# Reading the interface between a helical minibinder and an FHA domain protein

The starting design is a 78-residue minibinder that lays two helices against an FHA domain-containing protein from Chloroflexota. All structures and binding effects here are predicted by computation, not measured in a laboratory.

Target sequence, possibly one domain of the full protein: MIRCAHCGAENLPNTLFCEECAKPLMKSQAIPVRLVSVGEGWEIKVVLEDEIIIGRQDPEREIRPHVDLNDYGGLEKGISRRHLRLFRKGQEVFAEDLGSVNGSFLNNRRLLSFVPEPVHSGDELRLGGEVLQIFFEEG

Starting binder: GRRRRRRRRRRLARQIAREINATNRDHDRLAPILVRLHRAAEEAGDEEGMRIVERARGAILRALDDLIDELKDVLAQL

Predicted starting complex, target first:
């Protein structure tokens, strides 16, 4: 059961909005995310509030992903401008391929475009030719 | 008057919240089923079956997410 911070009502764990007061049950706490290149060892730290778009910047279309892999060879590795997003759904984090050209993979399984799947700390995300290991650093 | 209108809005908000939650639970229930169907086609080497399932999976789950987003917008206006 999840207790609503606004009215105190108990709700089922997979409930997004309190069924008594209609306020969000999702904590506003940001989730620290660490993305580590498996092959190259660099890492990017970002904070997941609602969603994170991973991709390549495109200044001409004013596309600015939250994680811009241009500096890490993103174009060469076949990463799309809007490749994959990470977002929260209840207490879980999900990955969703955004129609990428070369696909997104979770633990070597291809993600269907526009279909979210749960992601856990230690999972591997492959975006085209780039393999990232994802870590959540909350308690 | 104003008190009655607030009570009606609160009841509507609760109904919308329940619909969001139910739609989200349907999405969570269906997603793994559709993943299993895609995997079965993949293991059978059925490329056309994979395309059919992928298109249907995307359309169905995307529609549910879009509905959730629209209901969230309505709820935010109440």
């Amino acid at each position: 059961m999840i207790r609503c911070a606004h009215c105190g009502a108990e709700n089922l764990p997979n409930t997004l909005f309190c069924e008594e007061c209609a306020k969000p049950l999702m904590k506003s706490q940001a989730i620290p995310v660490r993305l580590v290149s498996v092959g190259e060892g660099w890492e990017i730290k970002v904070v997941l509030e609602d969603e994170i778009i991973i991709g390549r910047q495109d200044p001409e279309r004013e596309i600015r992903p939250h994680v811009d892999l241009n500096d890490y060879g993103g174009l060469e590795k076949g990463i799309s401008r809007r490749h994959l997003r990470l977002f929260r759904k209840g207490q879980e984090v999900f990955a969703e391929d955004l129609g990428s050209v070369n696909g997104s993979f979770l633990n070597n399984r291809r993600l269907l475009s526009f279909v979210p799947e749960p992601v856990h700390s230690g999972d591997e995300l492959r975006l085209g030719g780039e393999v990232l290991q994802i870590f959540f650093e909350e308690g | 008057g104003r008190r009655r209108r607030r009570r009606r809005r609160r009841r509507l908000a609760r109904q919308i919240a329940r619909e969001i939650n139910a739609t989200n639970r349907d999405h969570d229930r269906l997603a793994p089923i559709l993943v299993r169907l895609h995997r079965a086609a993949e293991e059978a080497g059925d490329e056309e079956g994979m395309r059919i399932v992928e298109r249907a999976r995307g359309a169905i789950l995307r529609a549910l997410d879009d509905l959730i987003d629209e209901l969230k917008d309505v709820l935010a206006q109440l």

The binder's first helix follows a target loop running from N14 to A22. Binder N21 hydrogen bonds to the backbone of target L16 and F17 and to target E19, which also forms a salt bridge with binder R25. Binder I20, K72 and L75 gather around target F17. At another loop, binder H38 meets target L112, and binder R57, on the second helix, meets target V115.

Each trial edits the best binder so far, called the template, and is compared with it.

## 1. Positions 17 and 57

Is the variant with A to Y at position 17 and R to V at position 57 going to bind the target worse?

Prediction: Yes, worse. In the template, A17 rests against target A22 and R57 against target V115. The variant cannot be placed reliably, so its contacts are unknown. Tyrosine may crowd a space suited to alanine, or valine may lack arginine's reach. Neither edit is kept.

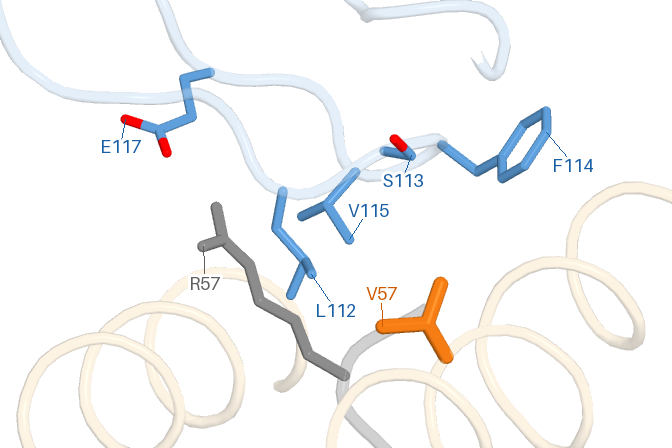
R to V at position 57, with the old side chain in gray, the new one in orange, and target L112, S113, F114, V115 and E117 in blue. Only one of the repeated predictions is pictured each time, with dashes for its possible hydrogen bonds; some don't hold up in repeat predictions, and the text doesn't count them.

## 2. Position 58

Would G to H at position 58 strengthen how the binder grips the target?

Prediction: Yes, it greatly strengthens binding. Glycine on the second helix makes no lasting contact, whereas histidine lies against target S113 and F114. Its ring probably fills empty space beside this loop, and replacing flexible glycine may also steady the helix. H58 joins the template.

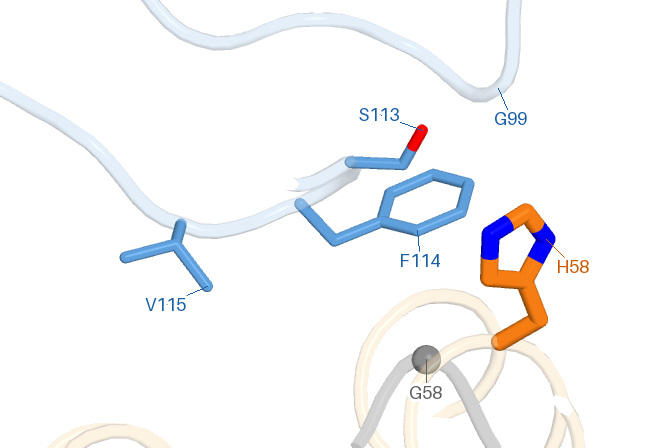
G to H at position 58, with target G99, S113, F114 and V115.

## 3. Position 54

Is E to Q at position 54 a gain or a loss for binding, in your view?

Prediction: Seemingly a loss. Neither side chain holds a steady contact with the target, although binder H58, a helical turn away, loses touch with target S113. Removing the charge may act indirectly, but the contacts do not show how. E54 stays.

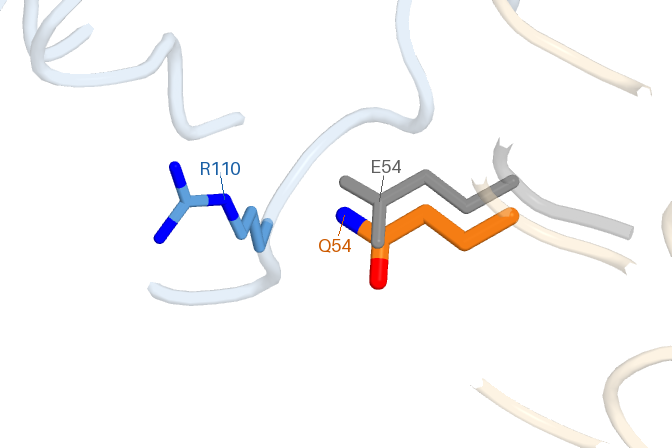
E to Q at position 54, with target R110.

## 4. Positions 18 and 21

Will R to N at position 18, together with N to F at position 21, make binding worse?

Prediction: Yes, far worse. Template R18 hydrogen bonds to the backbone of target E19, and N21 to target L16, F17 and E19. No dependable binding arrangement emerges for the variant. Phenylalanine cannot make an amide's hydrogen bonds, a plausible cause, though shortening residue 18 may contribute. Both edits are dropped.

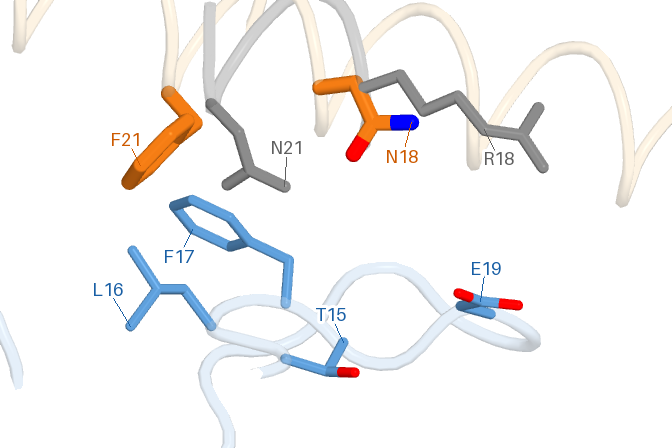
N to F at position 21 and R to N at position 18, with target T15, L16, F17 and E19.

## 5. Positions 18 and 24

Would R to K at position 18 and N to L at position 24 tighten the grip?

Prediction: No, binding stays roughly where it was. Lysine still leans on target E19 but lacks arginine's backbone hydrogen bond. Leucine keeps asparagine's contact with target L16 and adds target N14. These changes may offset each other, or each may matter little. The template is unchanged.

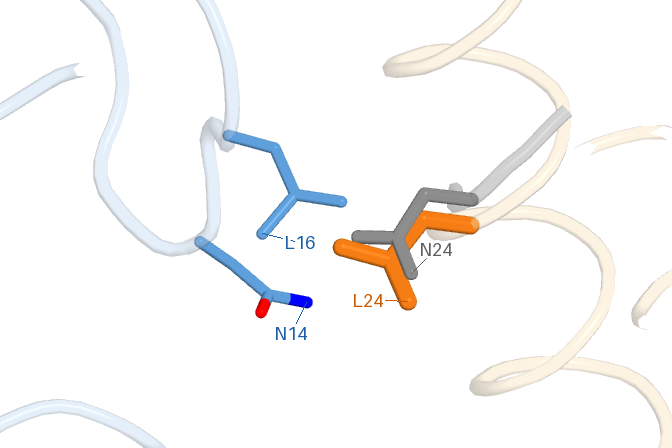
N to L at position 24, with target N14 and L16.

## 6. Positions 13 and 61

Would you call A to L at position 13, with L to Q at position 61, a gain or a loss?

Prediction: Seemingly a large loss. Template A13 only grazes target A22, while L61 sits against target F114. The variant's placement is uncertain. Polar glutamine may be a poor partner for that aromatic ring, or leucine may be too bulky at position 13. Neither is adopted.

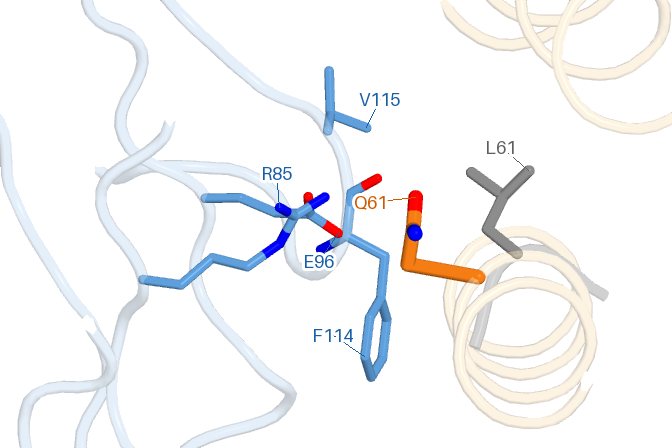
L to Q at position 61, laid onto the template's pose, with target R85, E96, F114 and V115.

## 7. Positions 25 and 57

Is the variant with R to M at both positions 25 and 57 going to bind worse?

Prediction: Yes, much worse. M25 gives up arginine's salt bridge to target E19 and its contact with target N14. M57 still touches target L112 and adds V115, but loses the hydrogen bond to the target's S113 backbone. Binder R18 and R62 also shed contacts. Nonpolar packing apparently cannot replace the polar links, and both arginines stay.

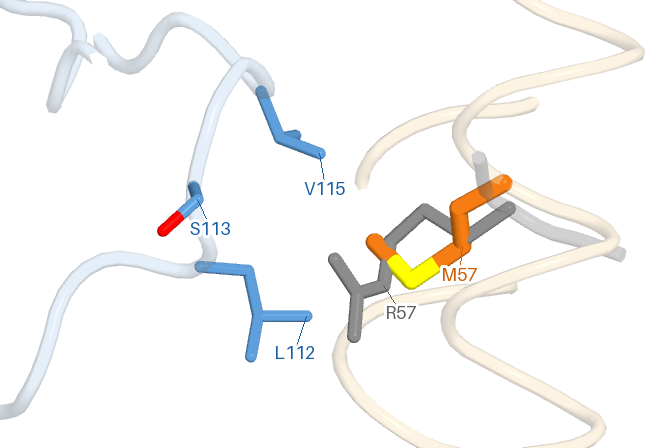
R to M at position 57, with target L112, S113 and V115.

## 8. Positions 13 and 61

Would A to V at position 13 and L to E at position 61 strengthen the binder's hold?

Prediction: No, the hold weakens sharply. The template's light touch on target A22 and its leucine against target F114 give way to a complex with no trustworthy arrangement. Covering a charge with an aromatic face is generally costly. As in trial 6, however, position 13 also grows, so the cause is unresolved. The template stands.

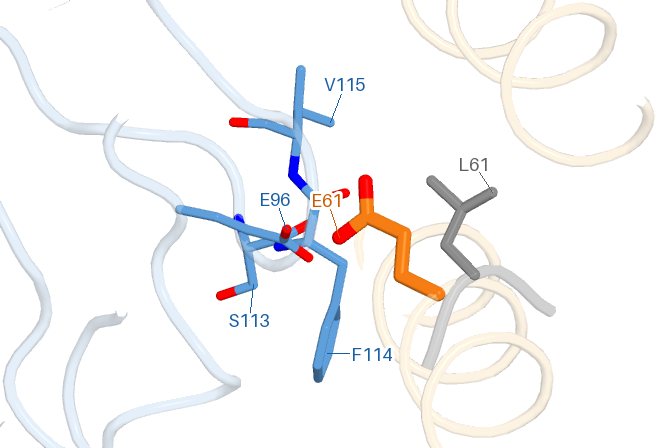
L to E at position 61, laid onto the template's pose, with target E96, S113, F114 and V115.

## 9. Positions 24 and 65

In your view, does binding gain or lose from N to H at position 24 and D to R at position 65?

Prediction: Seemingly it gains. H24 touches target L16, as asparagine does. Template D65 sits near the similarly negative target E96, whereas R65 forms a salt bridge with it and lies against target R85, L98 and F114. Charge reversal seems the likelier contributor, though it is not tested alone. Both edits enter the template, despite the positive target R85 nearby and binder H58 losing contact with target F114.

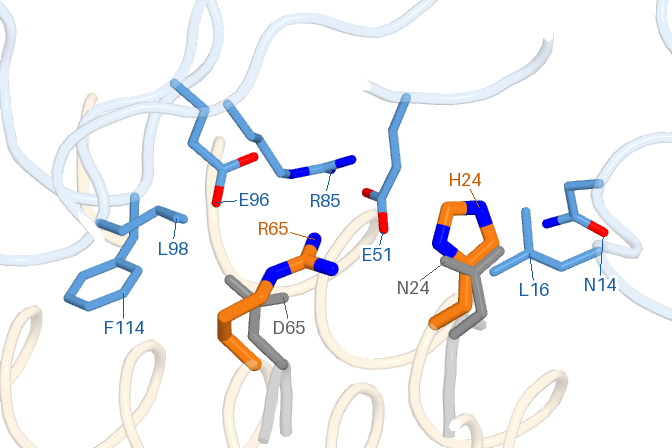
D to R at position 65 and N to H at position 24, with target N14, L16, R85, E96, L98 and F114.

## 10. Position 27

Is the variant with H to K at position 27 going to bind the target worse?

Prediction: No, about equally. Histidine on the first helix only brushes target E96 and F114. Lysine forms a salt bridge with the former and hydrogen bonds to the latter's backbone. Binder R65 meanwhile loses its own bridge to target E96, so one link may simply replace another. The template keeps H27.

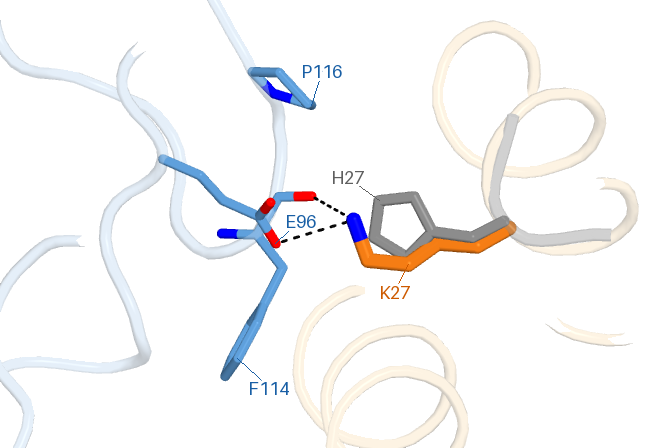
H to K at position 27, with target E96, F114 and P116.

## 11. Positions 18 and 20

Would R to L at position 18 and I to F at position 20 strengthen binding?

Prediction: No, they weaken it. L18 still touches target E19, F20 adds target L16 to the existing F17 contact, and binder R14 gains polar links to target E19 and E20. Added contacts thus need not help. Losing a positive charge beside glutamate, or fitting in a larger ring, may outweigh them. Both edits are set aside.

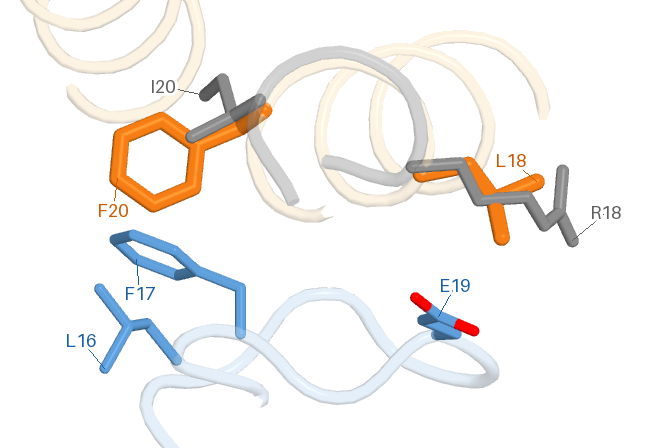
I to F at position 20 and R to L at position 18, with target L16, F17 and E19.

## 12. Positions 25 and 65

Is R to K at both positions 25 and 65 a gain or a loss for binding?

Prediction: Seemingly a heavy loss. K25 lacks arginine's hydrogen bonds to target N14 and T15 and its salt bridge to target E19. K65 pairs with target E51 instead of E96 and no longer rests on target R85, L98 or F114. Charge is conserved, suggesting that arginine's reach and broad, flat tip matter at one or both sites. The arginines remain.

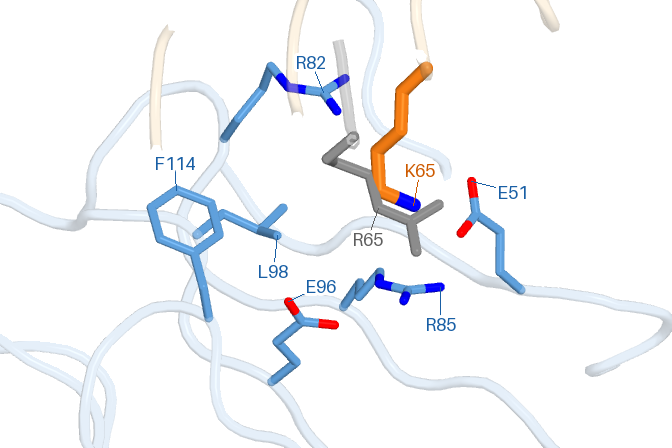
R to K at position 65, with target E51, R82, R85, E96, L98 and F114.

## 13. Positions 21 and 73

Will the variant with N to L at position 21 and D to V at position 73 bind worse?

Prediction: Yes, far worse. Leucine touches target L16 but makes none of asparagine's hydrogen bonds to the loop, and neighboring contacts slip. Position 73 has no steady target contact either way. Together with trial 4, this points to the amide at position 21, although neither trial isolates it. The edits are discarded.

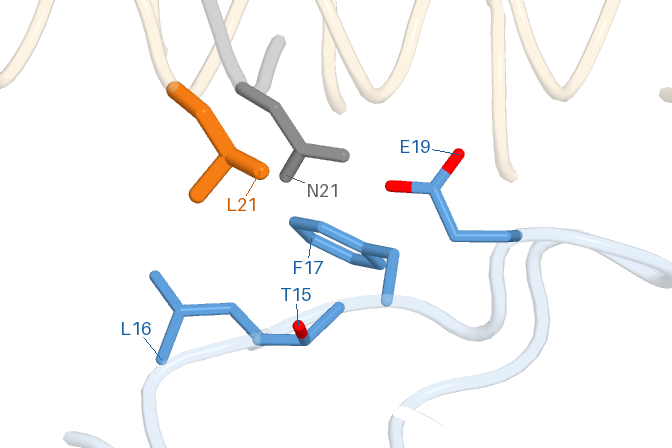
N to L at position 21, with target T15, L16, F17 and E19.

## 14. Position 14

Would R to N at position 14 strengthen how the binder grips the target?

Prediction: No, it weakens the grip. Binder R14 lies against target E19 and E20. The new asparagine instead hydrogen bonds to target L16, F17 and E19, the partners of binder N21 in the template. The binder shifts, and its A17, R18 and I20 lose their contacts. An asparagine two turns earlier may compete for the same site. R14 stays.

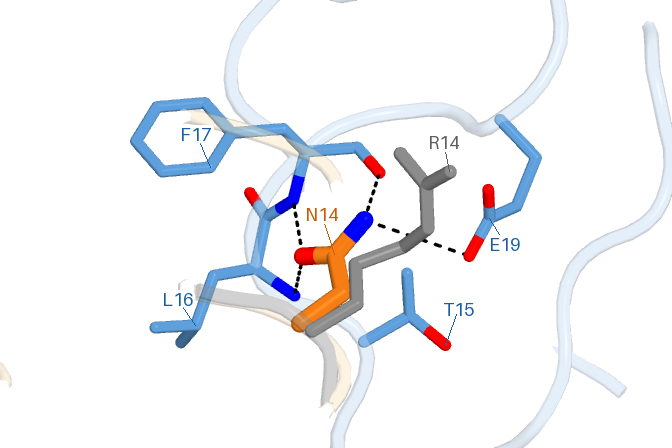
R to N at position 14, with the old binder laid onto the new pose beside target T15, L16, F17 and E19.

## 15. Positions 18 and 28

Would you judge R to Y at position 18, with D to A at position 28, a gain or a loss?

Prediction: Seemingly a loss. Tyrosine scarcely reaches target E19, where arginine rests, and alanine gives up aspartate's faint contact with target N14. A preference for positive charge at position 18 would fit every variant tried there, though each carries a second edit. The template is unchanged.

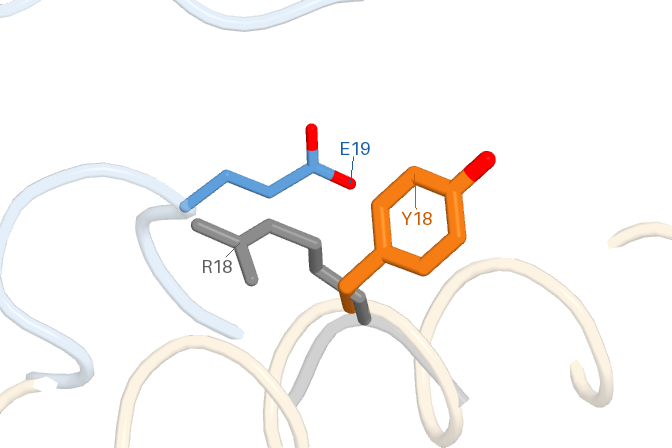
R to Y at position 18, with target E19.

## 16. Positions 27 and 62

Is the variant with H to K at position 27 and R to G at position 62 going to bind worse?

Prediction: No, better. K27 again links to target E96 and the F114 backbone, and now also packs against F114. Glycine gives up arginine's hydrogen bond to target G99 and most of its F114 contact. However, binder H58 regains target F114, and binder R65 keeps its salt bridge. Since K27 alone changes little in trial 10, removing R62 appears to help, perhaps by making room. Both edits are carried forward.

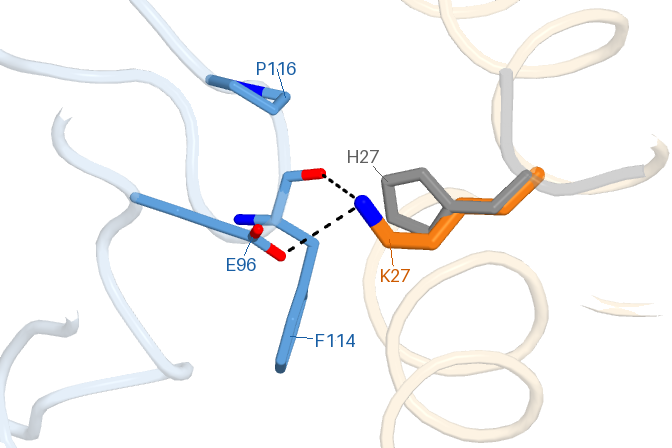
H to K at position 27, with target E96, F114 and P116.

## 17. Positions 62 and 69

Would G to E at position 62 and D to M at position 69 tighten the grip?

Prediction: No, they loosen it greatly. M69 loses aspartate's salt bridge to target R82 and only skims target I53. E62 settles against target F114, while binder K27 loses its packing there and binder R65 its bridge to target E96. Crowding, added negative charge or the missing R82 link could each be responsible. Neither edit is kept.

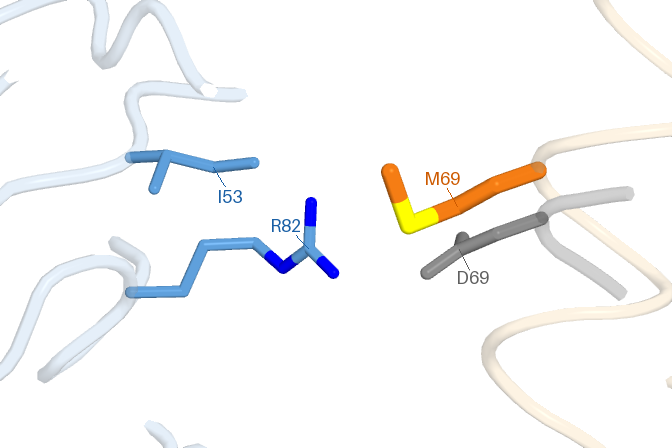
D to M at position 69, with target I53 and R82.

## 18. Positions 38 and 74

Do H to N at position 38 and V to L at position 74 amount to a gain or a loss?

Prediction: Seemingly neither; a wash. Asparagine touches target L112 as histidine does, and neither residue at position 74 engages the target steadily. Binder R57 loses its hydrogen bond to target S113 at little apparent cost. The template stays as it is.

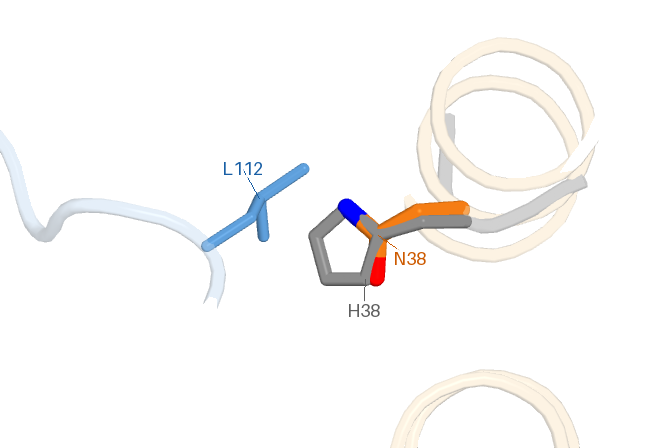
H to N at position 38, with target L112.

## What the target wants from a binder

The best design comes from trial 16 and carries H24, K27, H58, G62 and R65. It is predicted to bind far better than the start, with a confidently modelled interface.

Final binder: GRRRRRRRRRRLARQIAREINATHRDKDRLAPILVRLHRAAEEAGDEEGMRIVERARHAILGALRDLIDELKDVLAQL

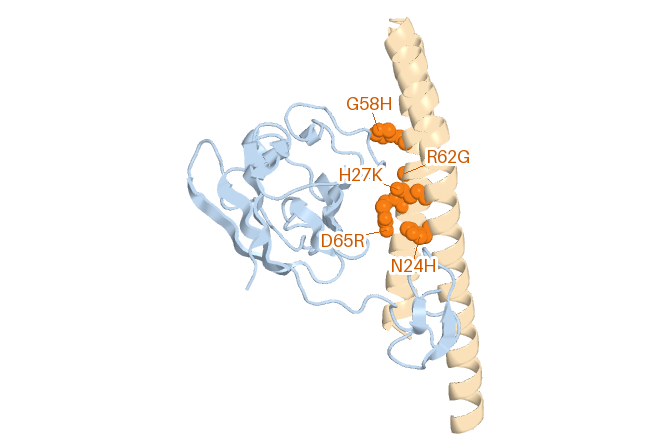
The whole final complex, with the target in pale blue, the binder in pale orange, and side chains that differ from the start as orange spheres.

Along the target loop from N14 to A22, the predictions favor asparagine at binder position 21 for backbone hydrogen bonds, arginine at 25 for target E19, and probably a positive residue at 18. Binder I20 and L75 provide nonpolar cover for target F17.

Around target F114, they favor histidine at binder position 58, the clearest single improvement, along with leucine at 61 and glycine at 62. Binder K27 and R65 pair with target E96, and binder D69 with target R82. Binder positions 24 and 38 appear more tolerant.

Most of these preferences are inferred from paired edits. With that caution, the predictions argue against nonpolar replacements at binder positions 21, 25 and 69, larger residues at 13 and 17, polar ones at 61, and exchanging both R25 and R65 for lysine. Single edits also argue against glutamine at 54 and a competing asparagine at 14.